Scientist: The target is the UPF0102 protein AQUSIP_16680 from Gammaproteobacteria: MIMQDISRKKLGQLKELEAKRFLQGNGLALIEQNYRCYHGEIDLIMRDRDDIVFVEVRSRRRLDYGRAAETVNKNKQTKLARTAMHFLQKRDWLYKVNSRFDIIAMQKVDGEWQLEWIKNAFFSGI

The starting design is a 69-residue minibinder: DPFDRLFLAAQAGNARARELLRRRVRANRGKQQRIILTIHDDGSFTITFERRDDDDDGRPYYYEKFRIR

In silico complex, binder last:
Amino acid sequence: MIMQDISRKKLGQLKELEAKRFLQGNGLALIEQNYRCYHGEIDLIMRDRDDIVFVEVRSRRRLDYGRAAETVNKNKQTKLARTAMHFLQKRDWLYKVNSRFDIIAMQKVDGEWQLEWIKNAFFSGI
Amino acid sequence: DPFDRLFLAAQAGNARARELLRRRVRANRGKQQRIILTIHDDGSFTITFERRDDDDDGRPYYYEKFRIR
């Protein structure tokens, strides 16, 4: 029903908020949220000292079976890298700053809630 | 919300958790690191740190696990 659809959208926004708060508590500063271009979108763009950190926020479900929750597939990596390049170009930062890709995953495992932070989750060459 | 408790314990309200995170995250610069926070039914939580060798086929070199009440 309509209320169920609203709850799903709100749950996604709550997890993004929690990921942001967790990273800020670990010393990262927010640059931008929900950056979007025709290549794709990036959930959070943060600064960690001299690094620009592109963050993918994921919510694991039973259908993910653990494997999908540990990595981002190659097609998604390509979209994230192209979107990150677009952001860096727009800021005149491309090839002028260090950057990395991180994953924040939130899941329920054996009845217990987990937050997982994977730093340097994949290499993109940028 | 269980993530509110995790945030408070790790970031805002638990000095041991904050210092542990700070030390371990700082020590592993530039390499892939996995940090797992688990919220338990009794209100405590566990922080697990895993480090991976860039030359390894994805297995952790080692891990540390801390229970924080």

How does it sit?

Colleague: The binder's first strand pairs with a target strand: binder Gln33, Ile35, Leu37 and Ile39 make backbone hydrogen bonds to target Lys119, Trp117, Leu115 and Trp113. The binder's opening loop and first helix lie beside the target helix carrying Glu18, Arg21 and Phe22. All structures and outcomes here are computed, not measured, and may be mistaken.

Scientist: What comes of mutating binder Leu21 to Ile and Val25 to Arg?

Colleague: Both sit in the second helix, where Leu21 grazes target Asn26 and Val25 rests on target Trp117 and Lys119. The pair outperforms the start in silico and becomes the template, the design that subsequent mutations build on. Arg25 keeps that packing, forms a salt bridge with target Asp48 and hydrogen bonds to the Asn26 backbone, while Ile21 stays peripheral. Arginine's reach and charge probably help, though the mutations are not separated.

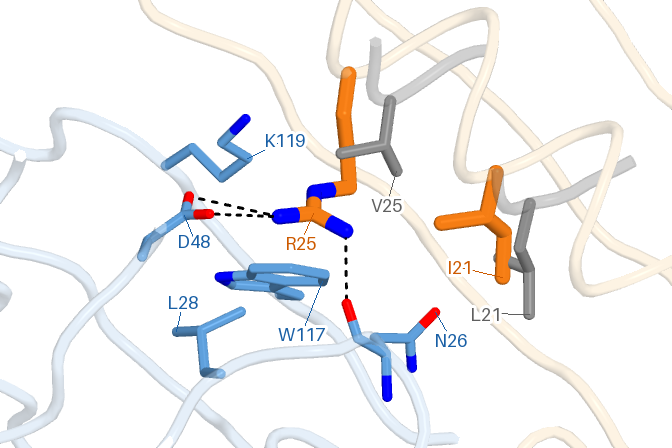
Val25 to Arg and Leu21 to Ile, with old side chains gray, new ones orange, and target residues including Asn26, Asp48 and Trp117 blue. Dashes in these pictures mark polar contacts in a single prediction; the text counts only contacts that most of the models share.

Scientist: And Phe3 to Leu, in the opening loop?

Colleague: In this template Phe3 has no lasting contact with the target. The modelled interaction hardly changes, so Phe3 stays. Leucine reaches target Leu14, but that hydrophobic contact apparently adds little.

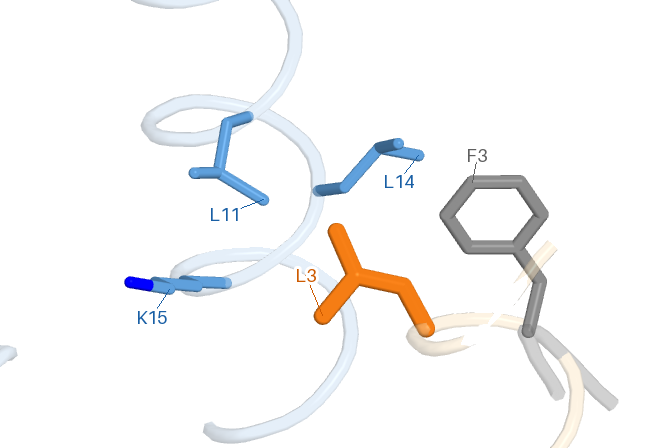
Phe3 to Leu near target Leu11, Leu14 and Lys15, with the old binder overlaid on the new pose.

Scientist: What about Leu8 to Ser, in the first helix?

Colleague: Leu8 also lacks a regular partner on the target. The variant is predicted to bind more tightly and becomes the template. Ser8 lies against target Arg21, bonds through its backbone to target Glu18, and hydrogen bonds to the backbone of target Phe22. Binder Asp4 also gains a salt bridge with Arg21. A small polar residue may let this segment settle against the target helix.

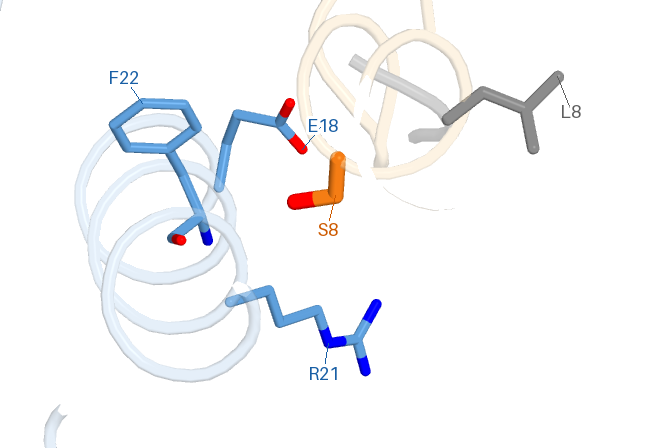
Leu8 to Ser beside target Glu18, Arg21 and Phe22, with the old binder overlaid on the new pose.

Scientist: The next step combines Leu6 to Lys and Gln32 to Leu.

Colleague: Leu6 touches target Trp113 and bonds through its backbone to Glu18. Gln32, just before the binder's strand, contacts target Ile118 and Asn120 and hydrogen bonds to the backbone of Asn120 and Ala121. The modelled interaction gets much weaker, and the template stands. Lys6 finds no stable partner, and Leu32 only brushes target Lys119. Lysine probably replaces the hydrophobic packing poorly, and leucine cannot make glutamine's side-chain hydrogen bonds. Either loss could dominate.

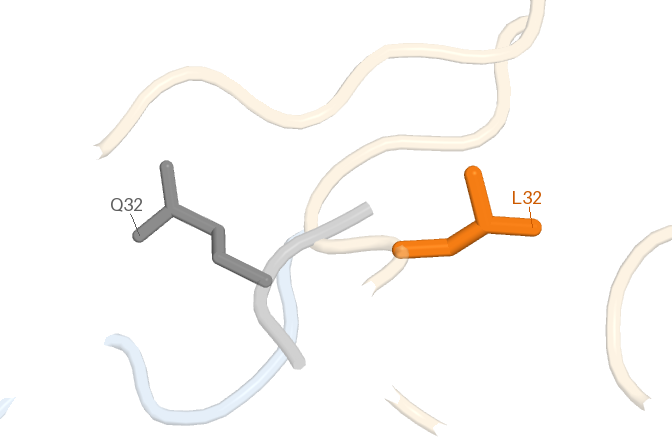
Gln32 to Leu, with the old binder overlaid on the new pose and no target residue near enough to draw.

Scientist: How do Phe7 to Trp and Arg34 to Tyr fare?

Colleague: Phe7, in the first helix, nestles among target Glu18, Trp113, Gln114 and Leu115. Arg34, on the strand, forms a salt bridge with target Glu116 and touches Ile118. This pair underperforms in silico and is dropped. Trp7 retains only Leu115, while Tyr34 meets target Arg67, Glu116 and Ile118 without the salt bridge. The larger ring may fit poorly, the lost charge may matter, or both.

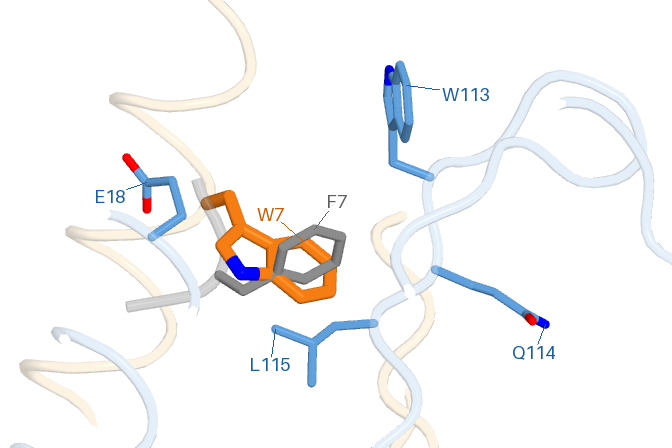
Phe7 to Trp with target Glu18, Trp113, Gln114 and Leu115.

Scientist: What does Asp54 to Ile do?

Colleague: Asp54 sits in a later binder loop with no consistent target contact. Predicted binding is about the same, and the template is kept. Ile54 reaches target Asn120, Phe122 and Phe123, but other contacts slip, including binder Arg25 on target Trp117. The gains and losses may cancel.

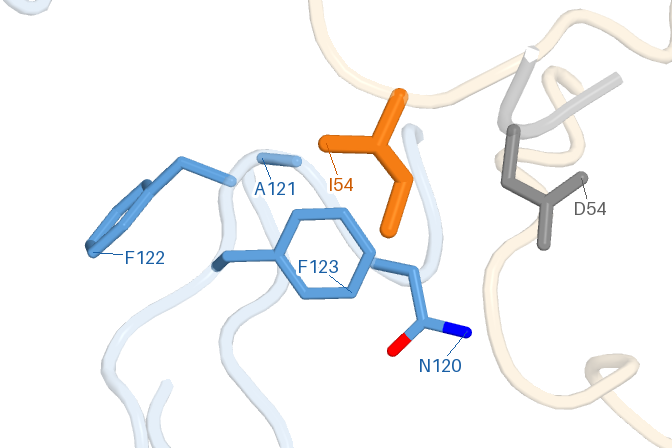
Asp54 to Ile near target Asn120, Phe122 and Phe123, with the old binder overlaid on the new pose.

Scientist: And Asp1 to Asn with Arg5 to Tyr?

Colleague: In the opening loop, Asp1 touches target Leu14. Arg5 bonds through its backbone to target Glu18 and lies against the similarly charged target Arg21. The variant ties with the template in silico and is not kept. Both new residues preserve those contacts, and removing the like-charge pairing brings no evident benefit.

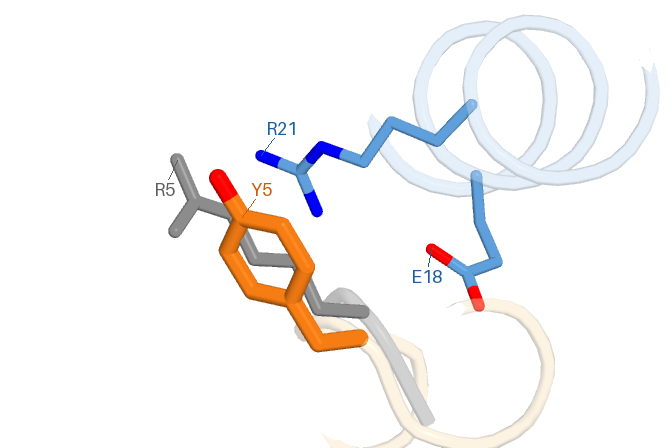
Arg5 to Tyr beside target Glu18 and Arg21.

Scientist: What happens with Leu37 to Arg?

Colleague: Leu37 pairs its backbone with target Leu115 and sets its side chain against target Phe22. The variant is predicted to bind far more weakly and is discarded. It has no reliable placement, so its contacts cannot be read. A long, charged side chain probably suits this hydrophobic spot badly.

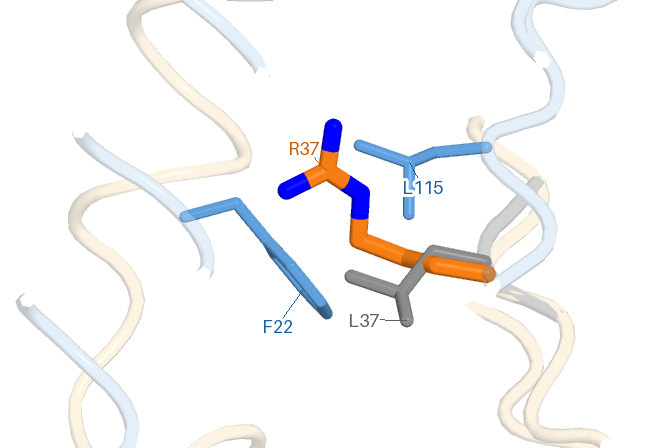
Leu37 to Arg with target Phe22 and Leu115.

Scientist: How about Gln33 to Asn with Ile39 to Lys?

Colleague: These sit at opposite ends of the paired strand, bonding to the backbones of target Lys119 and Trp113. The pair underperforms heavily in silico, so both originals stay. No dependable bound arrangement emerges. Side chains can influence backbone pairing, and asparagine and lysine generally favor strands less than the residues they replace, but that explanation is tentative.

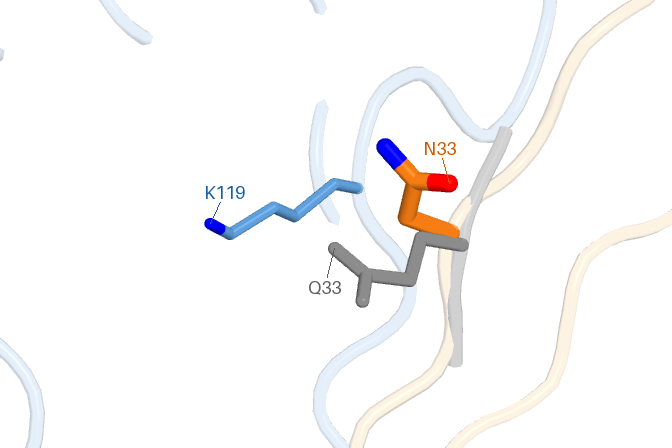
Gln33 to Asn with target Lys119.

Scientist: Next come Ile21 to Tyr and Gln33 to Arg.

Colleague: Binder Ile21 lightly touches target Asn26 and Trp117, and Gln33 pairs with target Lys119. The modelled interaction becomes far weaker, leaving the template in place. The binder's position is now uncertain. Tyrosine might crowd the interface, or arginine might be repelled by Lys119, but neither effect is isolated.

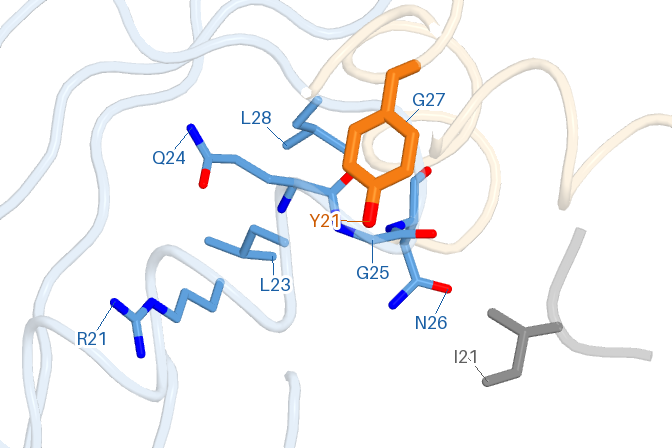
Ile21 to Tyr near target Gly25, Asn26 and Leu28, with the variant overlaid on the earlier pose.

Scientist: What of Gly30 to Ser with Lys31 to Asn?

Colleague: In the loop leading into the strand, Gly30 skims target Asn120 and Lys31 bonds to it through the backbone. Predicted binding is much weaker, and neither mutation is kept. There is no trustworthy complex to inspect. The turn may need a backbone shape that glycine adopts easily, though losing the lysine could also matter.

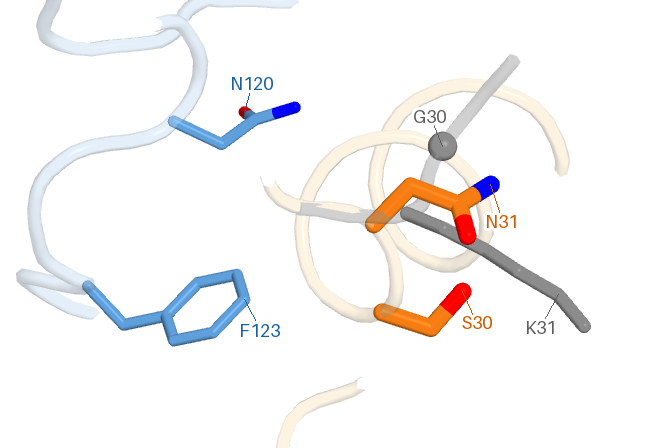
Gly30 to Ser and Lys31 to Asn with target Asn120 and Phe123.

Scientist: And Ser8 to Lys together with Leu37 to Asp?

Colleague: Ser8 engages target Glu18, Arg21 and Phe22, while Leu37 meets target Phe22 and Leu115. This variant underperforms by a wide margin in silico and is set aside. It cannot be placed with confidence. Both variants with a charge at binder position 37 fare poorly, suggesting a need for a hydrophobic residue, although Lys8 may contribute here.

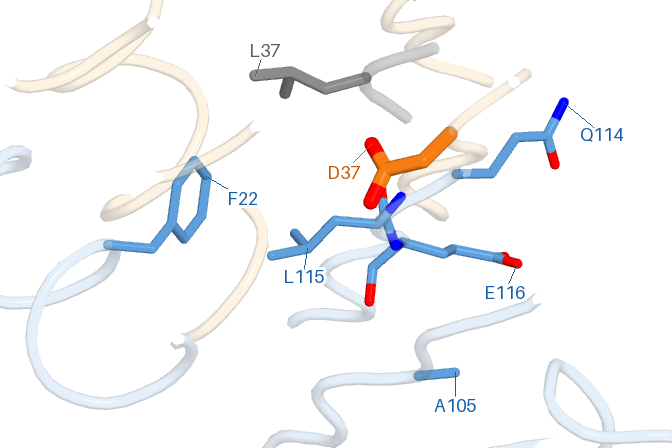
Leu37 to Asp near target Phe22, Leu115 and Glu116, with the variant overlaid on the earlier pose.

Scientist: What follows from Phe7 to Ile and Gly30 to Leu?

Colleague: Phe7 spans target Glu18 and the stretch from Trp113 to Leu115, and Gly30 just reaches target Asn120. The modelled interaction weakens sharply, so the template holds. With no convincing placement, the cause is open. Isoleucine may not fill the ring's space, and leucine may strain the turn.

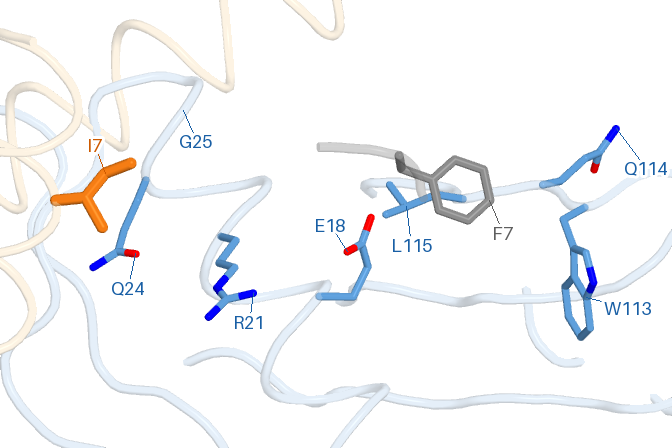
Phe7 to Ile near target Glu18, Trp113 and Leu115, with the variant overlaid on the earlier pose.

Scientist: What does Arg5 to Tyr do alone?

Colleague: Arg5 leans on target Arg21 and makes its backbone bond to target Glu18. The result is level in silico, and Arg5 remains. Tyr5 still touches Arg21, but the backbone bond goes, as does binder Asp4's salt bridge. Any relief of repulsion may be offset by those losses.

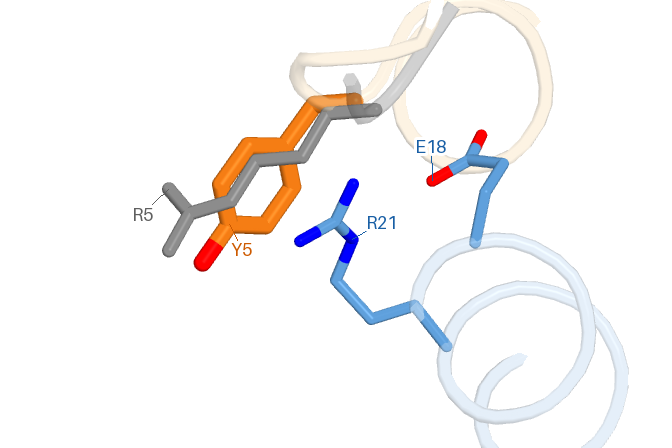
Arg5 to Tyr with target Glu18 and Arg21.

Scientist: And Leu6 to Ile?

Colleague: Leu6 rests on target Trp113, its backbone bonded to target Glu18. Predicted binding scarcely moves, so leucine stays. Isoleucine makes both contacts too, suggesting that a similar hydrophobic side chain serves equally well.

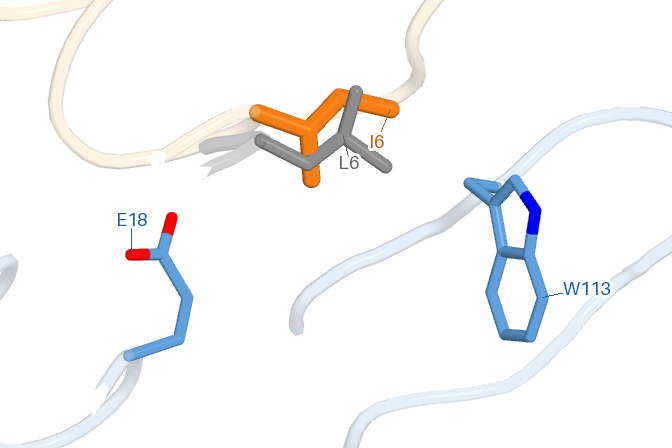
Leu6 to Ile with target Glu18 and Trp113.

Scientist: The next step pairs Asp1 to Met with Phe3 to Leu.

Colleague: Asp1 touches target Leu14, and in this template Phe3 contacts target Leu11, Lys15 and Trp113. The modelled interaction gets stronger, making this the template. Met1 bonds through its backbone to Trp113, Leu3 keeps Lys15 and Trp113, and binder Ser8 and Gln11 gain hydrogen bonds to target Glu18 and the Phe22 backbone, respectively. The opening segment may seat better. Leu3 alone was neutral on an earlier template, so the gain could come from Met1 or from the combination.

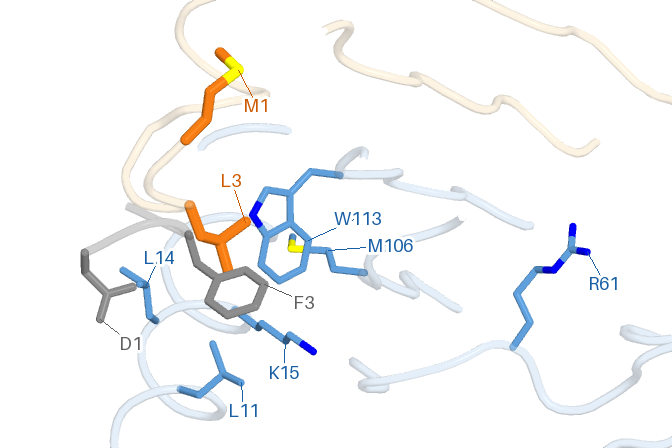
Asp1 to Met and Phe3 to Leu with target residues including Leu14, Lys15 and Trp113.

Scientist: How about Arg5 to Gly with Gln11 to Leu?

Colleague: Arg5 still meets target Glu18 and Arg21. Gln11, in the first helix, touches target Phe22 and hydrogen bonds to its backbone and to target Asn26. The pair matches the template in silico and is not carried forward. Gly5 keeps the backbone bond to Glu18, and Leu11 lies against target Phe22 and Gly25. Packing and reduced repulsion may balance the lost hydrogen bonds.

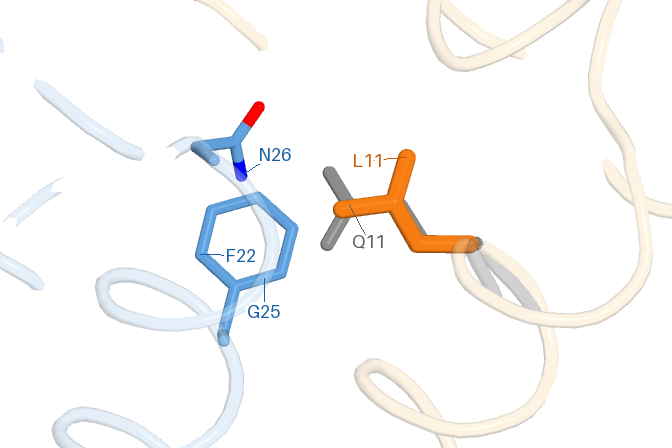
Gln11 to Leu with target Phe22, Gly25 and Asn26.

Scientist: And Pro2 to Ser with Asp54 to Ile?

Colleague: Neither loop residue holds a contact with the target. Predicted binding is essentially unchanged, and the template stays. The replacements make no lasting contact either, so the earlier Ile54 packing seems not to be a dependable feature.

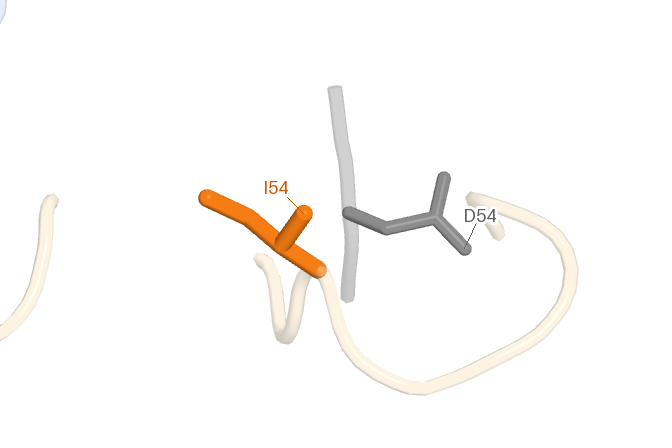
Asp54 to Ile, with no target residue near enough to draw.

Scientist: Which design comes out best overall?

Colleague: The one carrying Asp1 to Met, Phe3 to Leu, Leu8 to Ser, Leu21 to Ile and Val25 to Arg. It is predicted to bind far more tightly than the start, with a confidently modelled interface.

Its sequence is: MPLDRLFSAAQAGNARARELIRRRRRANRGKQQRIILTIHDDGSFTITFERRDDDDDGRPYYYEKFRIR

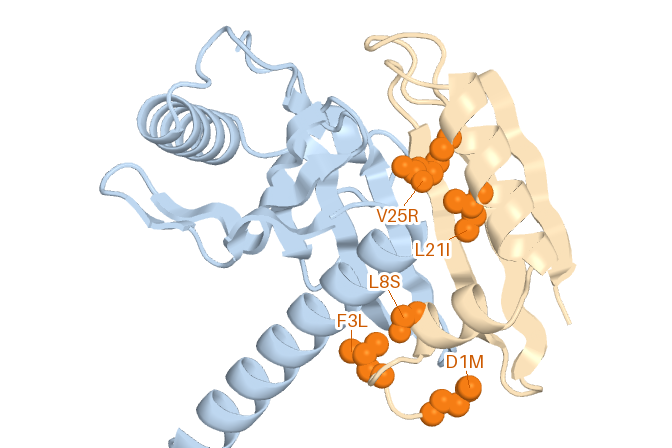
The whole final complex, with the target pale blue, the binder pale orange and side chains that differ from the start as orange spheres.

Scientist: So what does this target want from a binder?

Colleague: The predictions favor a strand at binder positions 33 to 39 paired with target Trp113 to Lys119, with hydrophobic Leu37 against target Phe22. In the binder's first helix, they favor leucine or isoleucine at 6, phenylalanine at 7 and a small polar serine at 8, linking the target's helix and strand.

On the evidence of combined mutations, they also favor binder Arg25 near target Asp48, binder Arg34 near target Glu116, binder Gln32 bonding to the target backbone, and Met1 with Leu3 in the opening loop. Binder positions 2, 5 and 54 look tolerant of the changes tried.

The clearest thing to avoid is charge at binder position 37. The predictions also disfavor the paired changes that put lysine at 6 or 39, replace Phe7, or disturb positions 30 to 33, though each mutation's share is unresolved.